# Designing a nanobody against a head decoration protein

The target is the head decoration protein from Hyphomicrobiales, possibly a single domain of it.

Target sequence: MTVLTEKLGPGSCIIQEGDHFYSRDVVVVAAGVGVTYPANTVLGKITASGKYAIYNPANNDGSQTVAAILIYPVTGEDEATVLRRHCQVKAPILNWFSGATDNQKTAGITALAALGIIAR

Starting nanobody, numbered sequentially along the chain: QVQLVESGGGLVQPGGSLRLSCAASGFSVRDSFMSWVRQAPGEGFEWVSSISWDGRIYDGDSAKGRFTTSRDDAKNTLYLQMSNLQPEDTGVYYCATSVEDDDGDPGVSWGQGTQVTVSS

In silico complex, binder last:
């Protein structure tokens, strides 16, 4: 399959949602001043604030653990719809933290699968 | 209280077969999204397969054509039937279920794991 667009649109990674009223939630996503998370960004939850930020296994604030996938782009800080439960998504178009290795992406996909988010 | 207990691991020769069991308590396997995940020595976690509450099975690359996931609702037990085992299948196999806390936040409950060793 060839994708010819310069930028993927909202929800473009979604293959199937297993139970439509449980797969999505609205959360606060905090990308940071002047920072934009694109659609399909893999997120973790910051324990202290309850806000979602880009998943990075090197972090120590809670966001080192996968928690959701961003459906729509977010700039700065905003309420956002995420995939947080039982769904199937396209692994190749997920957006990972900067510098993620293939091994780190595999570990993230494994952790997502355990949550009920199947990325393949 | 959610509890998962894996069993059925052991030492097998290449080409051999094992059936792993995951006995669940504190919840019904029928109503849950459950997964098998493995960790080879010195490596990260790798997703093996999942089963959803509607009975759909999702296989990772390592499981395709060789491993079969099933459940027995009456025994409240998840199974992984492994065939044609090879040395690269050596590792600890974990059963996992998705859970939610009182606030609806997603999480995972893990079993202790069962060791599978494939060597001549």
């Amino acid at each position: 399959m060839t994708v010819l667009t310069e930028k993927l649109g909202p929800g473009s990674c979604i293959i199937q949602e297993g139970d439509h009223f449980y797969s999505r939630d609205v959360v606060v996503v905090a990308a940071g001043v002047g920072v934009t998370y694109p659609a399909n960004t893999v997120l973790g939850k910051i324990t202290a604030s309850g806000k979602y930020a880009i998943y990075n296994p090197a972090n120590n604030d809670g966001s080192q653990t996968v928690a959701a996938i961003l459906i729509y782009p977010v700039t700065g800080e905003d309420e956002a719809t995420v995939l947080r439960r039982h769904c199937q998504v396209k692994a190749p178009i997920l957006n990972w933290f900067s510098g993620a290795t293939d091994n780190q992406k595999t570990a993230g996909i494994t952790a997502l699968a355990a949550l009920g988010i199947i990325a393949r | 209280q959610v509890q998962l207990v894996e069993s059925g691991g052991g030492l097998v020769q290449p080409g051999g077969s094992l059936r792993l069991s995951c006995a669940a308590s504190g919840f019904s396997v029928r109503d849950s999204f459950m997964s098998w995940v493995r960790q080879a020595p010195g490596e990260g976690f790798e997703w093996v397969s999942s089963i959803s509450w509607d009975g759909r099975i999702y296989d990772g690359d390592s499981a395709k054509g060789r491993f079969t996931t099933s459940r027995d609702d009456a025994k409240n037990t998840l199974y992984l039937q492994m065939s044609n085992l090879q040395p690269e299948d050596t590792g600890v196999y974990y059963c996992a279920t998705s859970v939610e806390d009182d606030d609806g936040d997603p999480g995972v409950s893990w079993g202790q794991g069962t060791q599978v060793t494939v060597s001549s």

Every structure and binding outcome described here is a computed prediction, not a measurement.

## CDR3 and its neighboring loops

Step 1. What does the mutation G107->Y in the binder's CDR3 do?

Result: Predicted binding is improved, and this design becomes the current lead. Like the glycine, the tyrosine only grazes target L115, so its own contacts do not explain the gain. Elsewhere, binder S98 gains a hydrogen bond to the backbone of target L115, while binder S35 loses its bond to the backbone of target A113.

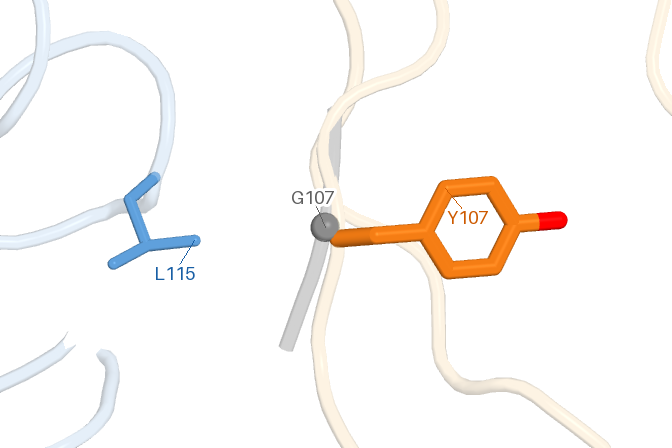
G107->Y beside target L115, with the old side chain gray, the new one orange and target residues blue. Here and below, any dashes link polar atoms that lie close in one sampled model; the discussion ignores those that don't recur across predictions.

Step 2. How does the current lead respond to S35->I in CDR1?

Result: Predicted binding is greatly reduced. The serine lightly touches A113 and A114 in a target helix, and the isoleucine variant cannot be placed reliably on the target. There may be too little room for a larger side chain.

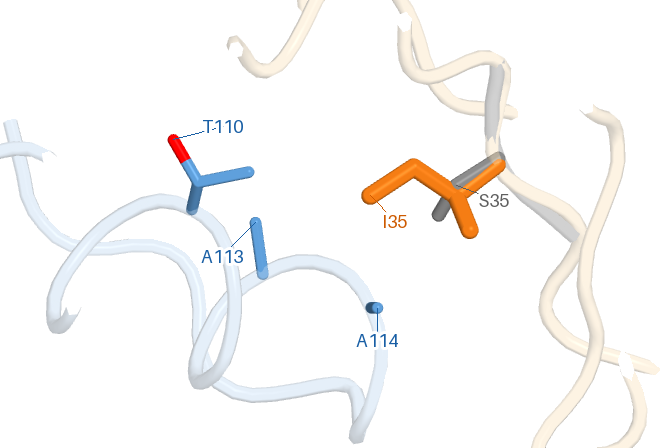
S35->I, overlaid on the earlier pose, with target T110, A113 and A114.

Step 3. What follows from P106->A in CDR3?

Result: The mutation reduces predicted binding. Proline rests against target R84, whereas alanine gives up that contact and only brushes target L115. New packing between binder D105 and target K45 does not compensate. The proline ring probably supplies both a contact surface and a constraint on the loop's shape.

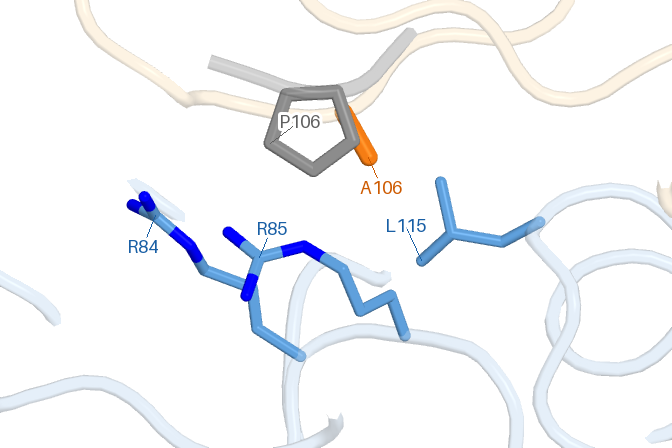
P106->A with target R84, R85 and L115.

Step 4. What happens when W53->F in CDR2 is paired with S98->N in CDR3?

Result: Together they sharply reduce predicted binding. In the current lead, W53 lies against target G18 and H86, while S98 contacts target L115 and hydrogen-bonds to its backbone. The variant has no dependable bound structure, so the effect of the smaller ring cannot be separated from that of the larger polar group.

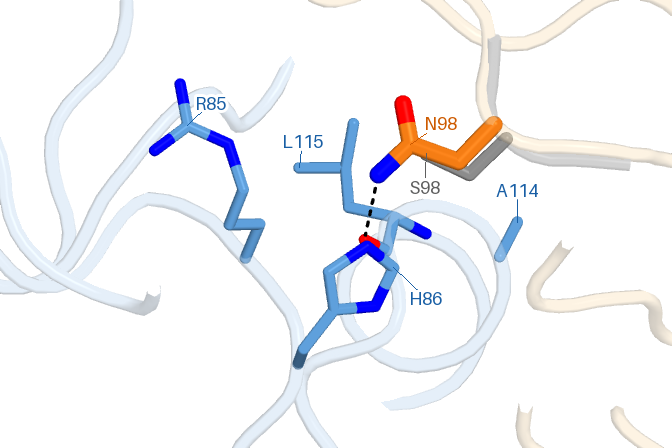
S98->N with target R85, H86, A114 and L115.

Step 5. How does the binder fare with an acidic side chain in CDR3, P106->E?

Result: Predicted binding is much reduced. Proline's partner, target R84, is positively charged, but the glutamate variant yields no trustworthy complex in which to look for a salt bridge. Taken with the alanine result, this suggests that proline's shape matters more here than a complementary charge.

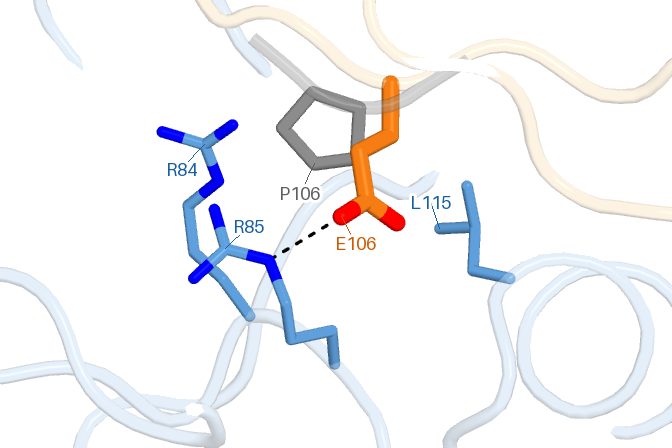
P106->E with target R84, R85 and L115.

Step 6. What is the effect of S98->V in CDR3?

Result: This improves predicted binding, and V98 joins Y107 in the current lead. Valine loses the serine's hydrogen bond to the backbone of target L115 but still packs against that residue. Binder Y58 also gains packing on target H86, as does binder D105 on target R84. A compact nonpolar group plausibly suits the leucine better than a hydroxyl does.

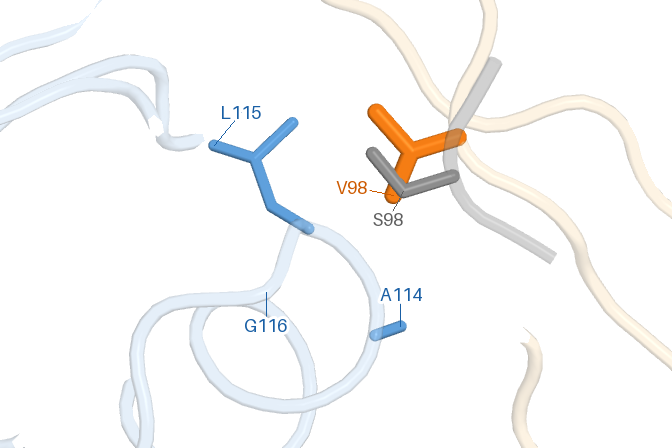
S98->V with target A114, L115 and G116.

## CDR2 and the target strands

Step 7. What does Y58->T in CDR2 change?

Result: Predicted binding is reduced. The tyrosine hydrogen-bonds to target H86 and packs against both H86 and I118. Threonine keeps the I118 contact and bonds to target Q88 instead, while binder F33 also loses its packing on H86. The new bond apparently cannot replace the contacts around the histidine.

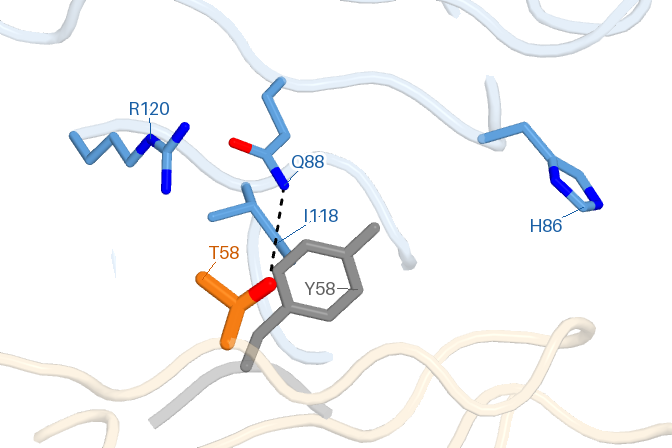
Y58->T with target H86, Q88, I118 and R120.

Step 8. And what about Y58->M at the same position?

Result: Methionine also reduces predicted binding. It lies against target Q88 and I118 but lacks the tyrosine's packing and hydrogen bond with target H86, although binder W53 now bonds to that histidine. Both replacements suggest that tyrosine's value lies in reaching H86 and I118 at once.

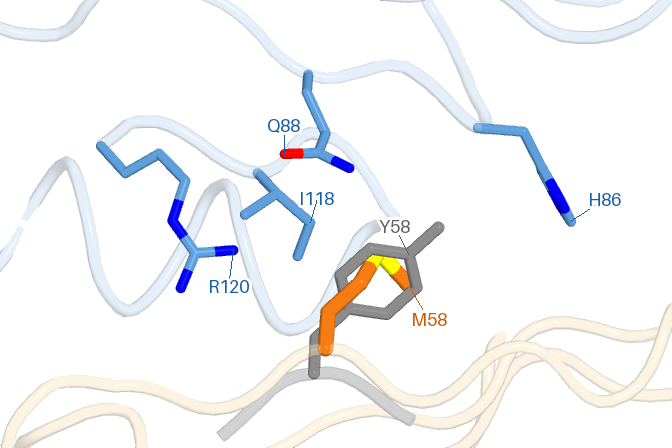
Y58->M with target H86, Q88, I118 and R120.

Step 9. How does S50->K in CDR2 affect the design?

Result: A large reduction in predicted binding follows. The serine makes only glancing contact with target A113 and I118, and the lysine variant has no convincing placement. A long, charged side chain is probably hard to accommodate against these nonpolar residues.

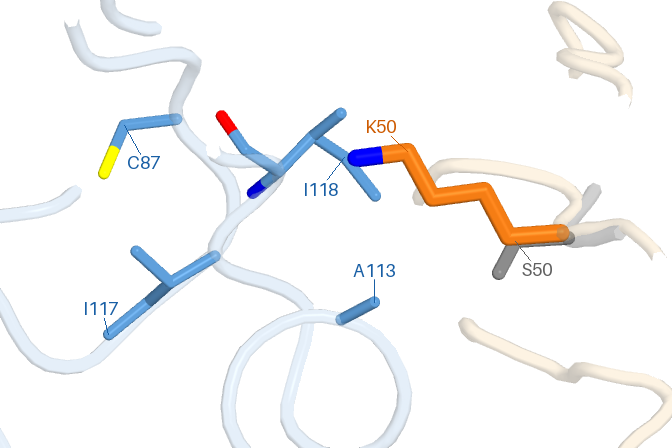
S50->K, overlaid on the earlier pose, with target C87, A113, I117 and I118.

## The target surface from A113 to I118

Step 10. What comes of V108->F in CDR3?

Result: Predicted binding is strongly reduced. Valine sits against A114 and L115 of the target helix, and with phenylalanine the bound arrangement becomes uncertain. Both side chains are hydrophobic, so the likely problem is the size or shape of the ring.

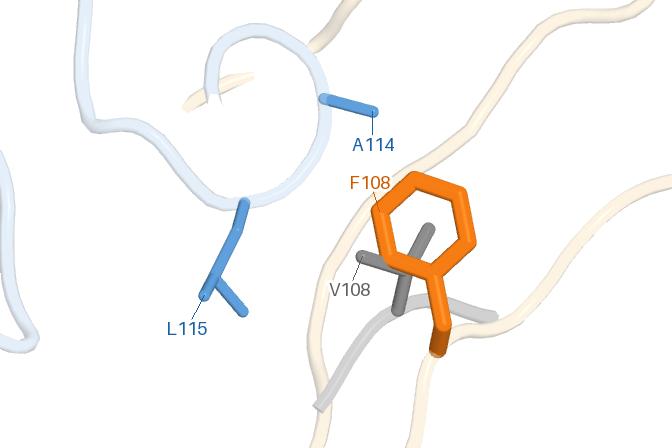
V108->F, overlaid on the earlier pose, with target A114 and L115.

Step 11. What if CDR1 carries F33->I?

Result: The change greatly reduces predicted binding. Phenylalanine spans target H86, G116 and I118, whereas the isoleucine variant gives no reliable complex. A branched aliphatic group may be unable to cover this patch as a flat ring does.

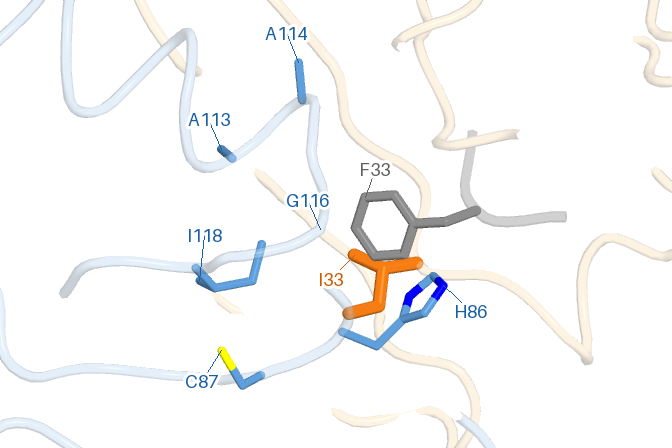
F33->I with target H86, C87, A113, A114, G116 and I118.

Step 12. How do S50->L and Y58->Q, both in CDR2, act together?

Result: Predicted binding is far reduced from that of the current lead. There, S50 skims target A113 and I118, and Y58 engages target H86 and I118. The variant's contacts cannot be assigned with confidence. Crowding at position 50 and loss of the ring at 58 would each fit earlier steps, but neither is isolated here.

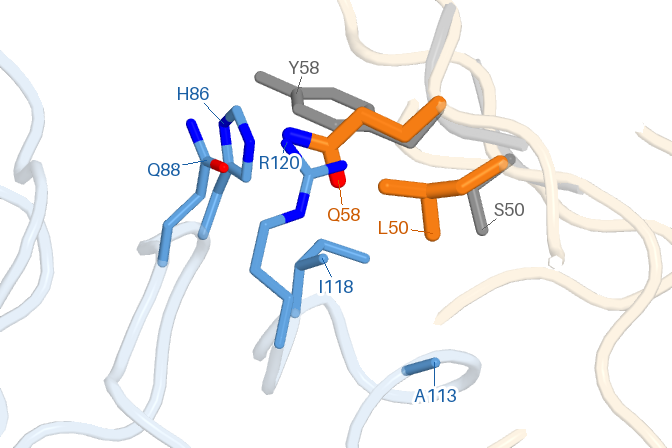
Y58->Q and S50->L, overlaid on the earlier pose, with target H86, Q88, A113, I118 and R120.

Step 13. What is the outcome of S35->R in CDR1 with Y107->H in CDR3?

Result: The pair reduces predicted binding severely. The original contacts are light, S35 with target A113 and A114 and Y107 with target L115, and no credible bound structure emerges after the change. A bulky arginine at position 35 could repeat the trouble seen with isoleucine, though the histidine may also contribute.

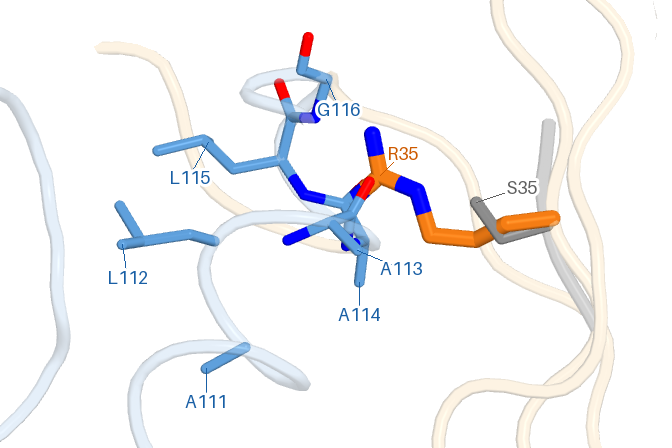
S35->R, overlaid on the earlier pose, with target A111, L112, A113, A114, L115 and G116.

## CDR1 and the acidic stretch of CDR3

Step 14. What happens with S28->T in CDR1 and E100->D in CDR3?

Result: Predicted binding is improved, and both mutations enter the current lead. Position 28 has no consistent target contact before or after. Aspartate keeps the glutamate's salt bridge to target R85, and binder P106 gains packing against that arginine. The shorter acid may draw the loop closer, but the gain cannot be assigned to either mutation alone.

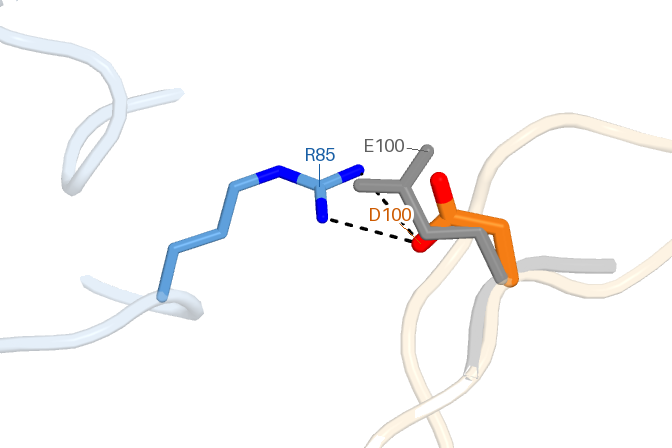
E100->D with target R85.

Step 15. How does the design fare with F33->L in CDR1?

Result: Leucine sharply reduces predicted binding. Where phenylalanine covers target H86, G116 and I118, the variant has no well-defined placement. Isoleucine behaves the same way, which suggests that hydrophobicity is not enough without the aromatic ring.

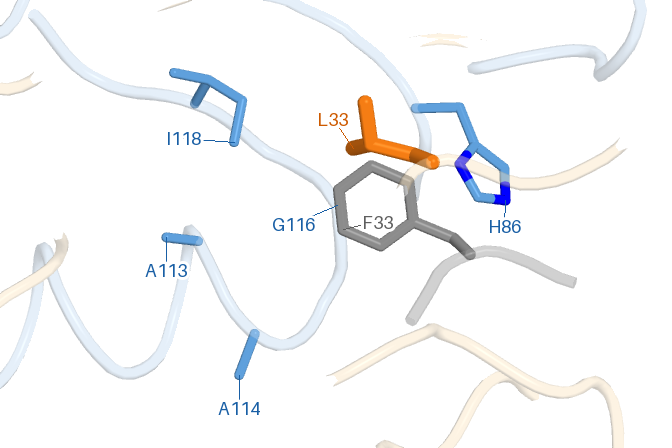
F33->L with target H86, A113, A114, G116 and I118.

Step 16. What does D100->W do in CDR3?

Result: Predicted binding is greatly reduced. Tryptophan leans on target R85 but cannot form the aspartate's salt bridge. Also lost are the salt bridge from binder D101 to target K45, the backbone hydrogen bond from binder G104 to target R85, and the packing of binder Y58 on target H86. Binder W53 gains packing on H86 without offsetting these losses. An acid here seems to help hold the surrounding loop in place.

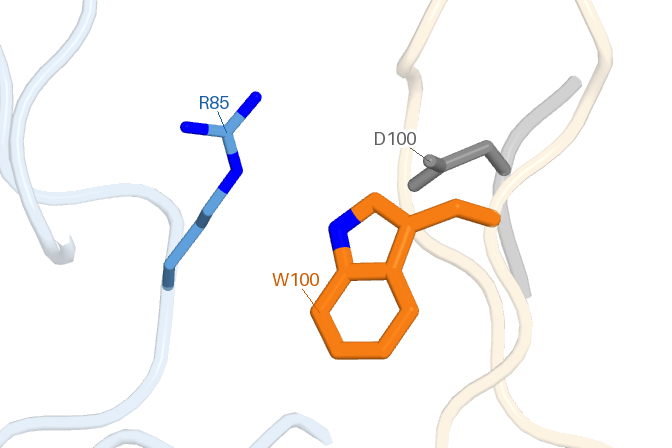
D100->W with target R85.

Step 17. What is the effect of S35->D in CDR1?

Result: The reduction in predicted binding is large. Serine just reaches target A113 and A114, and the aspartate variant cannot be positioned with confidence. Burying a charge may be costly, but since nonpolar isoleucine also fares badly, limited space is the simpler shared explanation.

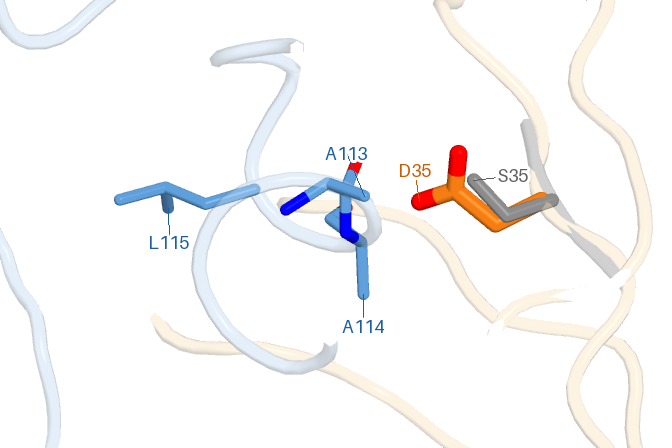
S35->D, overlaid on the earlier pose, with target A113, A114 and L115.

## The whole interface

The best design is the current lead from step 14, carrying S28->T, S98->V, E100->D and G107->Y. Its predicted binding is greatly improved over the start, and its interface is modelled with moderate confidence.

Final sequence: QVQLVESGGGLVQPGGSLRLSCAASGFTVRDSFMSWVRQAPGEGFEWVSSISWDGRIYDGDSAKGRFTTSRDDAKNTLYLQMSNLQPEDTGVYYCATVVDDDDGDPYVSWGQGTQVTVSS

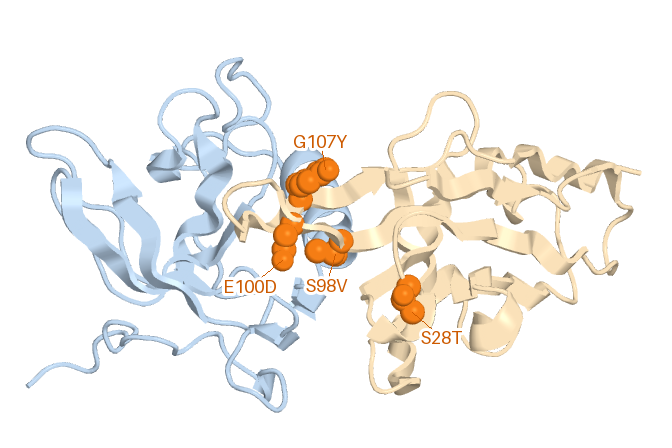
The final complex, with the target pale blue, the binder pale orange and side chains that differ from the start as orange spheres.

Against the target helix, the predictions favor compact nonpolar side chains: binder V98 on target L115, and binder V108 on target A114 and L115. Tyrosine is preferred to glycine at binder position 107, for reasons its contacts leave unclear. The binder's framework adds contacts that no mutation tests, with F45 making a backbone hydrogen bond to target T110, W47 covering target T110, A113 and I118, and W110 meeting target A114.

Around target H86 and I118, the predictions favor aromatic rings, namely binder F33 and the hydrogen-bonding Y58. At the target's basic K45, R84 and R85, they favor an acidic CDR3 that keeps its proline. Binder D100 pairs with R85, D101 with K45, and D105 with K45 and R84, while P106 rests against both arginines.

The changes to avoid, by these predictions, are replacing the rings at binder positions 33 and 58, removing P106, trading the acid at 100 for a bulky neutral residue, and putting a large ring at 108. Binder S35 and S50 are best left small: they hardly contact the target, yet every variant that enlarges either one has greatly reduced predicted binding.